Mutating a nanobody against a Micrococcales cupin domain

The starting design is a 118-residue nanobody (VHH) modeled against an (S)-ureidoglycine aminohydrolase cupin domain-containing protein from Micrococcales.

Target: MSYRLWAREDLRTGIWEVTPGEFKSTRPGYDEICQILSGSGTITEPDGSSFEIGPGTLFVTPAGWEGHWTIRETVRKMWVVKNVPADAEQ

Starting design: QVQLQESGGGLVQAGGSLRLSCAGSGRISSNYIMAWFRQAPGKEREFVSSIHLGTGSPVYRDSVKGRFTIARDNAANAVYLQMNSLKPEDTAVYYCAAGRYEFDFDYWGQGTQVTVSS

Here is the predicted structure of the unmutated complex.
């Protein structure tokens, strides 16, 4: 569940909520700044490293990032997304 | 702007297959993601699969990986979800979505029912 709070052409912010479960996420062509407001879980990255998320956890998932999320308690997250400039590809 | 139309839903026996289609009207930028979500009765809508239109890179929910395949057809302005080895727990209304960012989609279809009976 995602609730968009504010948007411009290349930048958005909002709130996201997910119940317990597992999923993979990616960041094609954009960066995301994340701060966990409530809940708990673990993020595992492709190199096998992982970190816990909980209230107050602040992290960035840059363009091209991949991660596997294991949600133990319903997570509520503030997010900011910013496009990577398209001129780097043309 | 962009309108999305799902098709291909129906009733199928467990172990069977269905192919969902999502056709978009209007131009969809190659930096967009198209995705499938589903919602079963009494449950929240959940992510199933997505594909980046520019790169063709797919993402799958773990529980469908290996059984479902997402594909794009940019010339037809469409994406498809091939669903194999269907299980009763796959029963849901399946929604197509499109947007620039994962999990924050600007366009949604009306949904197509998939029912898997034993």
């Amino acid at each position: 569940m995602s609730y968009r709070l504010w948007a411009r052409e290349d930048l958005r912010t909002g709130i996201w909520e997910v119940t317990p479960g597992e999923f993979k996420s990616t960041r094609p062509g954009y960066d995301e700044i994340c701060q966990i407001l409530s809940g708990s879980g673990t993020i595992t990255e492709p190199d096998g490293s992982s970190f816990e998320i909980g209230p107050g956890t602040l992290f960035v998932t840059p363009a091209g990032w991949e991660g596997h999320w294991t949600i133990r308690e319903t997570v509520r997250k503030m997010w900011v997304v910013k496009n990577v400039p398209a001129d780097a590809e043309q | 702007q962009v309108q999305l139309q799902e098709s291909g839903g129906g009733l199928v026996q467990a172990g069977g297959s269905l192919r969902l289609s999502c056709a978009g009207s209007g131009r969809i930028s190659s930096n967009y993601i198209m995705a499938w979500f589903r919602q079963a009765p009494g449950k929240e809508r959940e992510f199933v699969s997505s594909i980046h239109l520019g790169t063709g890179s797919p993402v799958y929910r773990d529980s469908v990986k290996g059984r479902f395949t997402i594909a794009r057809d940019n010339a037809a302005n469409a994406v498809y979800l091939q669903m194999n080895s269907l299980k009763p727990e796959d029963t849901a209304v399946y929604y197509c979505a499109a947007g620039r960012y994962e999990f924050d989609f600007d366009y949604w279809g009306q949904g197509t029912q998939v029912t898997v009976s034993s």

Structures and outcomes alike are computed rather than measured, so every effect on binding is a prediction. Numbering runs sequentially along each chain, not by an antibody scheme.

CDR3 makes most of the initial contacts. Its R100 and E102 hydrogen-bond along target residues 26–30, Y101 lies against target R12, Y30, V81 and N83, and F103 bonds through its backbone to target S2. D104 and D106 form salt bridges with target R4 and R12. Elsewhere, binder I33 and H52 rest on target P28, V59 meets target K24, and framework D62 bonds to target H68 near the like-charged E22. All mutations are in the binder.

Trial 1. D104V is expected to weaken binding. The CDR3 aspartate pairs with target R4 and R12 and lies against W79, whereas the valine variant cannot be placed reliably. Valine is nonpolar, so the lost charge pairing is the likely cost.

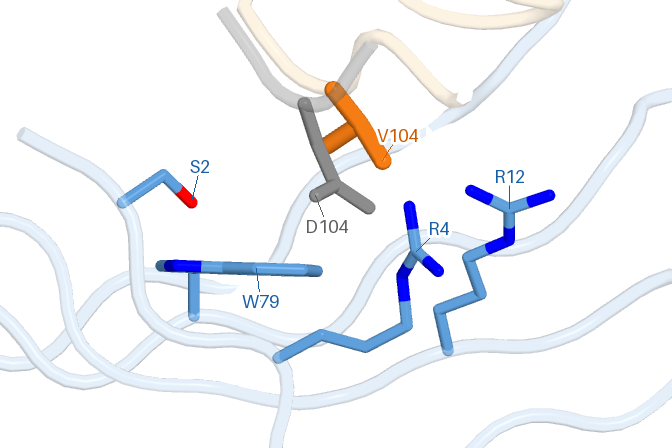
D104V laid onto the earlier pose near target R4, R12 and W79, with the old side chain gray, the new one orange and target residues blue. The close-ups each come from a single predicted structure, whose polar contacts are dashed; the text follows the consensus of the predictions, so the two can differ.

Trial 2. When H52F enters the current lead, predicted binding declines. The CDR2 histidine rests on target P28, and with phenylalanine no dependable complex emerges. The site may need a smaller or more polar ring.

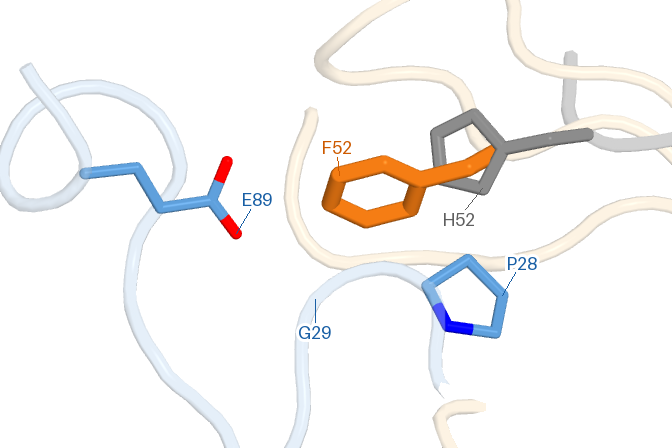
H52F with target P28, G29 and E89.

Trial 3. N31R yields a tighter predicted binder and becomes the current lead. The CDR1 asparagine has no lasting target contact, and arginine only grazes target A86. That hardly explains the gain, though attraction to the target's acidic C-terminal tail could contribute.

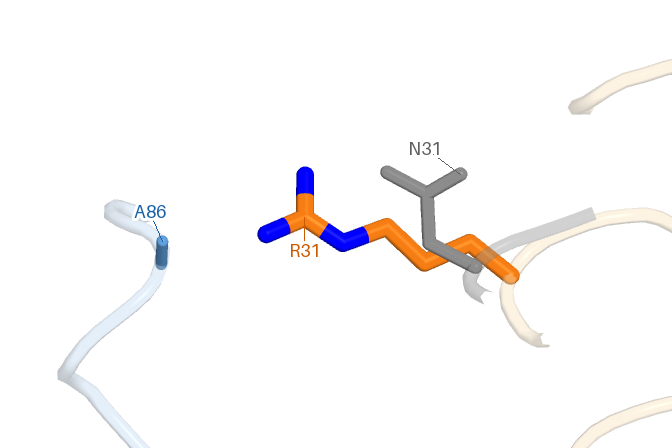
N31R with target A86.

Trial 4. D104R gives a far weaker predicted hit than the current lead. The salt bridges to target R4 and R12 are no longer possible, and the model finds no convincing placement. A bulky positive group facing these arginines is probably repelled, which fits a larger loss than with valine.

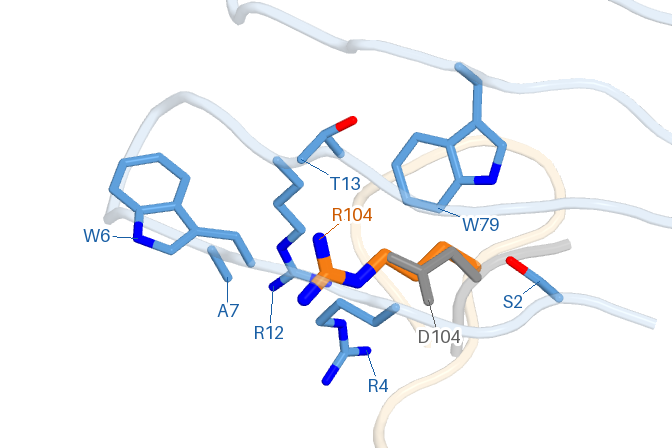
D104R laid onto the earlier pose near target R4, R12 and W79.

Trial 5. After R100D, modeled binding is much worse than that of the current lead. The CDR3 arginine hydrogen-bonds to the backbone of target P28 and G29, while the aspartate variant has no trustworthy pose. Aspartate is short and cannot donate to backbone carbonyls, a plausible reason.

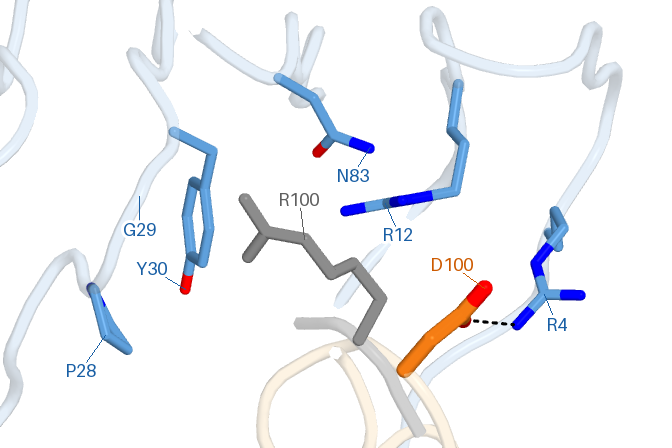
R100D with target P28, G29, Y30 and N83.

Trial 6. Y101H+F103Y is expected to weaken binding. H101 keeps most of the tyrosine's contacts, including the hydrogen bond to target N83, but no longer packs against that residue. Y103 retains the phenylalanine's contact with target W16, reaches S2 and W79, and bonds to E32 and K77. Binder R100 loses its bond to target P28. Added contacts do not ensure a gain, and neither mutation can be singled out.

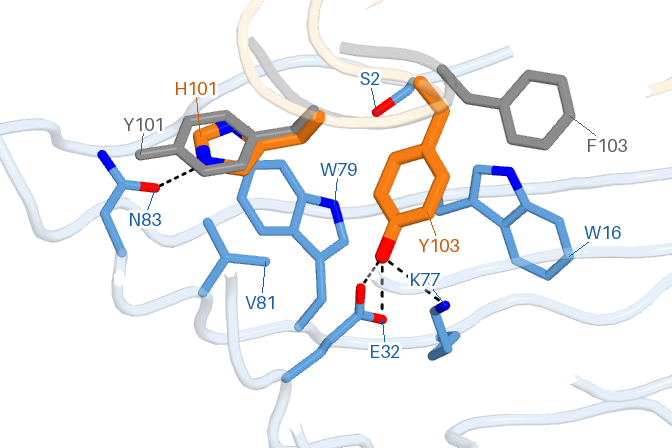
Y101H+F103Y with target W16, E32, K77, W79, V81 and N83.

Trial 7. When H52I+E102H enters the current lead, predicted binding drops sharply. H52 rests on target P28, while E102 lies along S25 and T26, bonds to T26 and Y30, and pairs with R27. The variant has no reliable pose. Losing the glutamate's charge could be costly, but the change at 52 may also contribute.

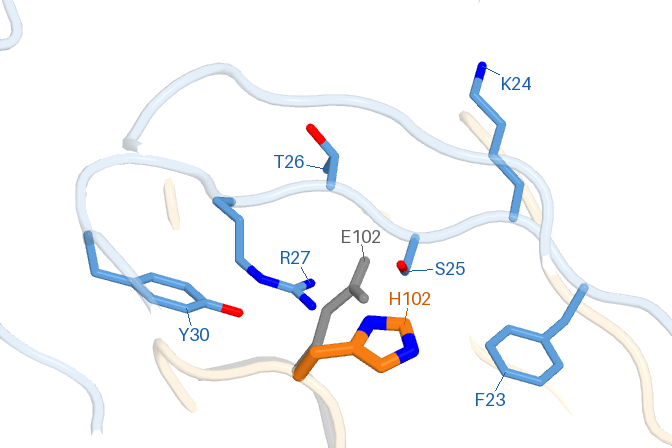
E102H with target S25, T26, R27 and Y30.

Trial 8. I33L+Y101T yields a much looser predicted binder than the current lead. I33 in CDR1 touches target P28, and Y101 spans R12, Y30, V81 and N83. No credible complex remains. Threonine is probably too small to replace the ring, although this pair does not separate the effects.

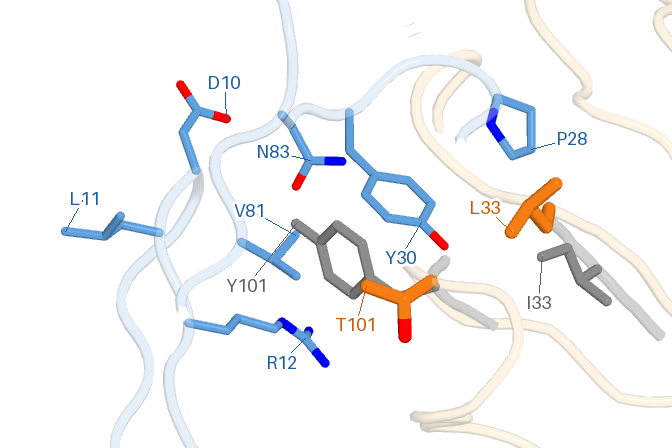
I33L+Y101T with target R12, P28, Y30, V81 and N83.

Trial 9. V59Y+F103S gives a far stronger predicted hit and becomes the current lead. In CDR2, valine only brushes target K24, whereas tyrosine lies across K24 and T26 and bonds to E66. S103 keeps contact with target W16, adds W79, and bonds to E32 and K77, a charged pair suited to a hydroxyl. Framework E44, F47 and R61 now reach target T19, F23 and P20, respectively, though E102 loses a bond to T26. The binder appears to settle over a broader surface, with credit belonging to the pair.

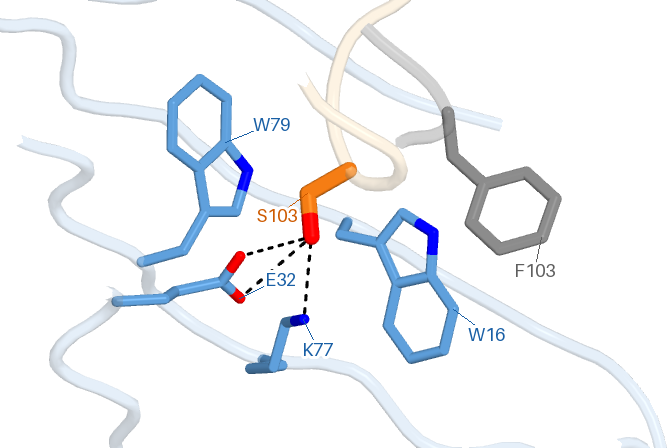
F103S with target W16, E32, K77 and W79.

Trial 10. After I33L, modeled binding is better than that of the current lead, and the mutation is kept. The contact at 33 moves from target P28 to T26. Binder Y59 gains a bond to target T26, Y60 pairs backbones with K24, and E102 bonds to S25 while losing its packing against T26. Leucine's different branching may ease the fit along this strand. This also points to Y101T as the liability in trial 8, though the background has changed.

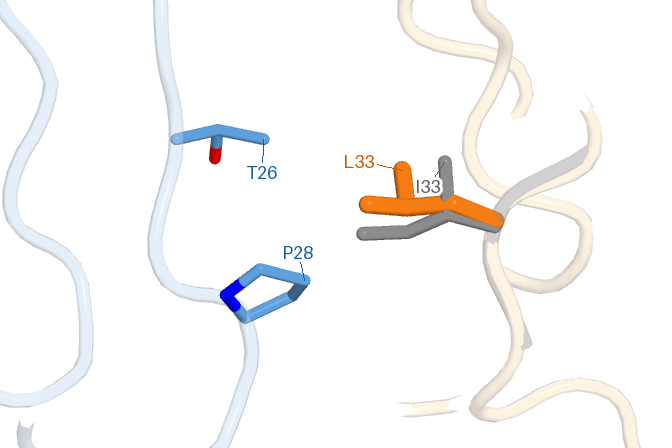
I33L with target T26 and P28.

Trial 11. R31N is expected to weaken binding. Neither residue holds a persistent target contact here, although binder D104 loses its backbone bond to target R12. The reversal agrees with trial 3 and suggests an indirect benefit from arginine.

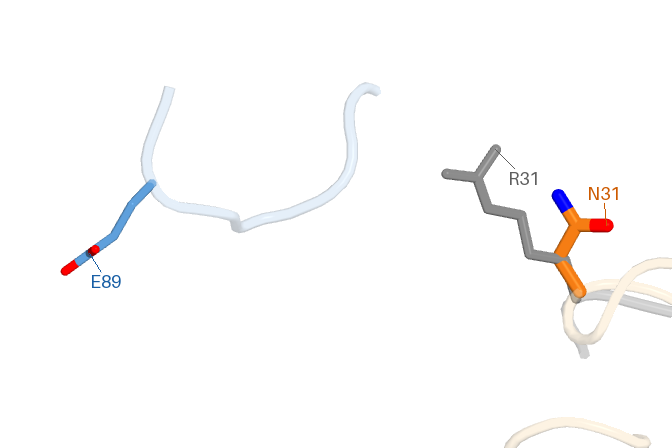
R31N with target E89.

Trial 12. When Y59V+S103D is introduced, predicted binding holds steady, and the current lead stays. V59 keeps only target K24, giving up T26 and E66, while the L33 contact and Y60 backbone bond disappear. D103 still lies against target W16 and W79, bonds through its backbone to S2, and forms a salt bridge with K77, but sits near the like-charged E32. Binder E102 regains contacts with T26. Gains may offset losses, or Y59 may matter less than its contacts suggest.

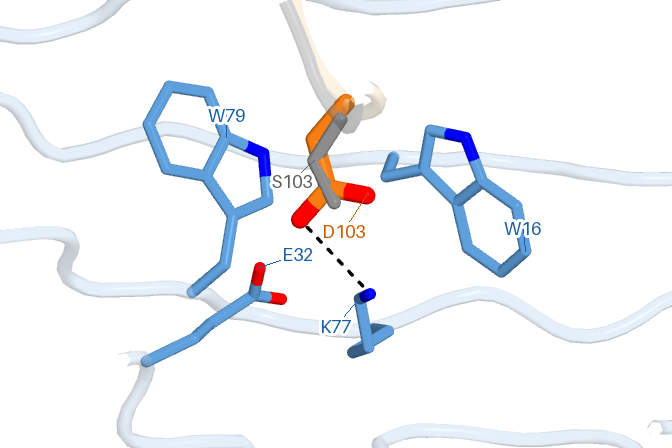
S103D with target W16, E32, K77 and W79.

Trial 13. Y101H yields a much looser predicted binder than the current lead. Tyrosine covers target R12, Y30, V81 and N83, and the histidine variant cannot be docked with confidence. Histidine did hold a pose in trial 6, but both results fit a preference for the larger, less polar ring.

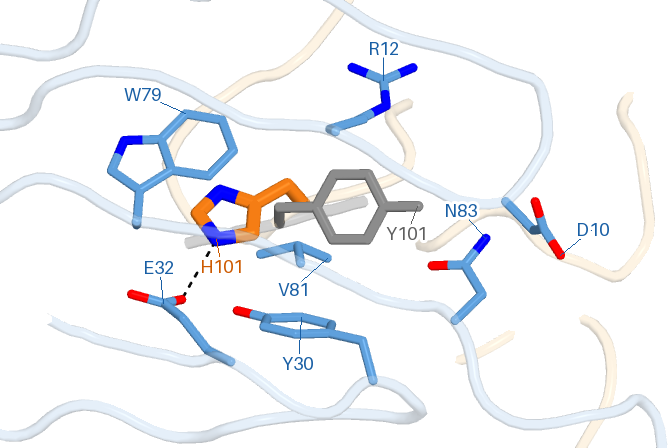
Y101H with target R12, Y30, V81 and N83.

Trial 14. D106L gives a far weaker predicted hit than the current lead. Salt bridges from this CDR3 position to target R4 and R12 give way to a glancing contact with R12. Binder L33 also loses target T26, and Y59 loses E66. The charge pairing seems to steady distant parts of the interface.

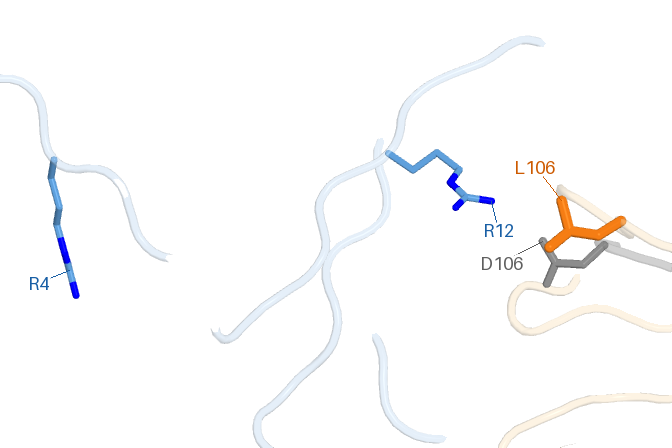
D106L with target R4 and R12.

Trial 15. After S103H+D106E, modeled binding is much worse than that of the current lead. S103 bonds to target E32 and K77, and D106 pairs with R4 and R12, but the variant has no dependable placement. Histidine adds bulk, and glutamate keeps the charge on a longer arm. Either could be responsible.

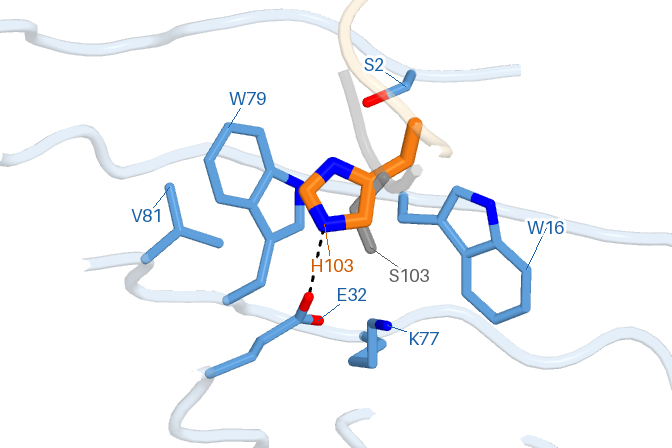
S103H with target W16, E32, K77 and W79.

Trial 16. R31K is expected to leave binding about as it is, so arginine stays. Arginine has no stable contact, and lysine merely skims target E89 and Q90. With both basic residues favored over asparagine, positive charge near the acidic tail is a reasonable inference.

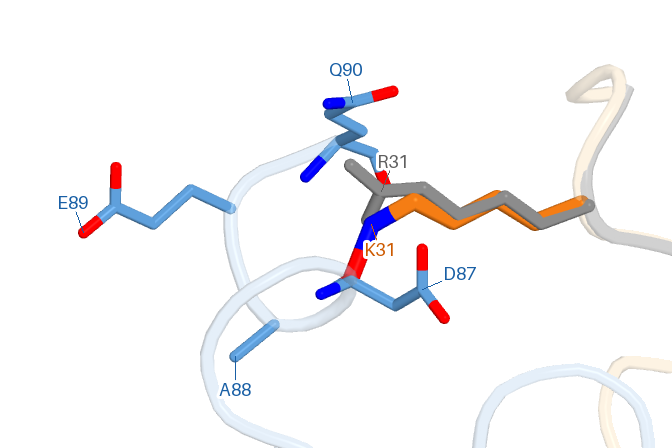
R31K with target D87, E89 and Q90.

Trial 17. When S103Y enters the current lead, predicted binding falls steeply. Serine sits against target W16 and W79 and bonds to E32 and K77, whereas the tyrosine variant has no convincing pose. Tyrosine made those contacts in trial 6, so any crowding probably depends on how the present design sits.

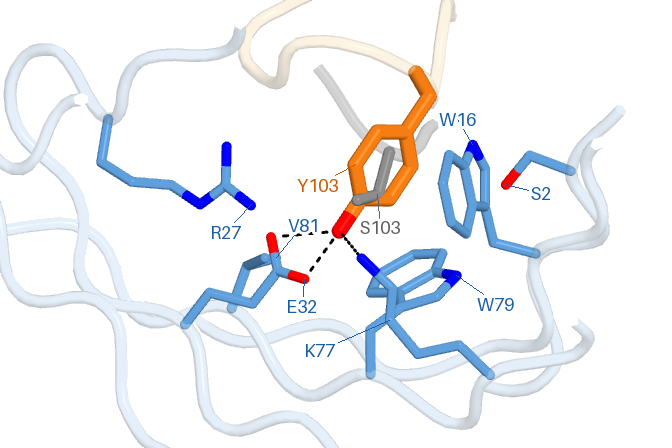
S103Y with target W16, E32, K77 and W79.

Trial 18. D106Q yields a much looser predicted binder than the current lead. Glutamine only brushes target R4 and R12 where aspartate forms salt bridges. Binder L33, Y59 and Y60 also lose contacts with target T26, E66 and K24, respectively. Taken with D106L, this suggests that polarity cannot replace the negative charge.

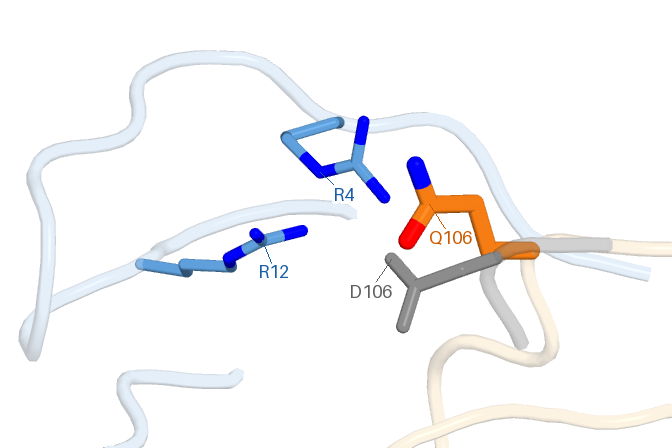
D106Q with target R4 and R12.

The best design overall comes from trial 10 and carries N31R+I33L+V59Y+F103S. It is predicted to bind far better than the start, with a confidently modeled interface.

Final design: QVQLQESGGGLVQAGGSLRLSCAGSGRISSRYLMAWFRQAPGKEREFVSSIHLGTGSPYYRDSVKGRFTIARDNAANAVYLQMNSLKPEDTAVYYCAAGRYESDFDYWGQGTQVTVSS

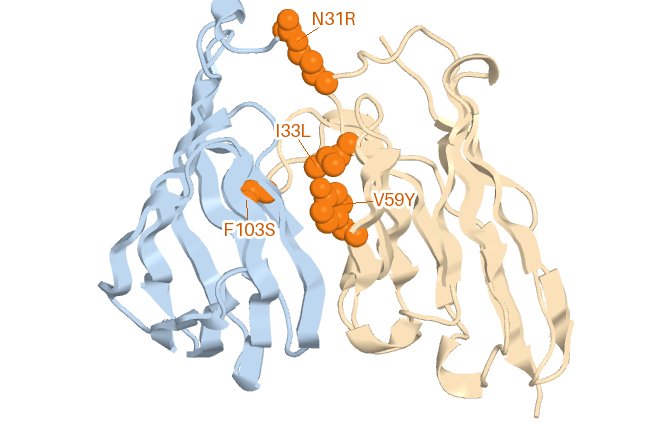
The final complex, with the target pale blue, the binder pale orange and side chains that differ from the start as orange spheres.

The predictions favor a binder anchored through CDR3. They call for aspartates at 104 and 106 facing target R4 and R12, tyrosine at 101 over Y30 and V81, and arginine at 100 bonding to the P28–G29 backbone. Position 103 appears to suit a small polar residue beside target E32 and K77. Glutamate at 102 pairs with target R27, though it is never tested alone.

Outside CDR3, the models prefer leucine at 33 against target T26, histidine at 52 against P28, and a basic residue at 31. Tyrosine at 59 extends the interface to target E66, but its separate value is unresolved. The changes predicted to cost most, and so to avoid, are removing the negative charges opposite the target's arginines, making 100 acidic, shrinking the ring at 101, and putting a bulky ring at 103 in the final design.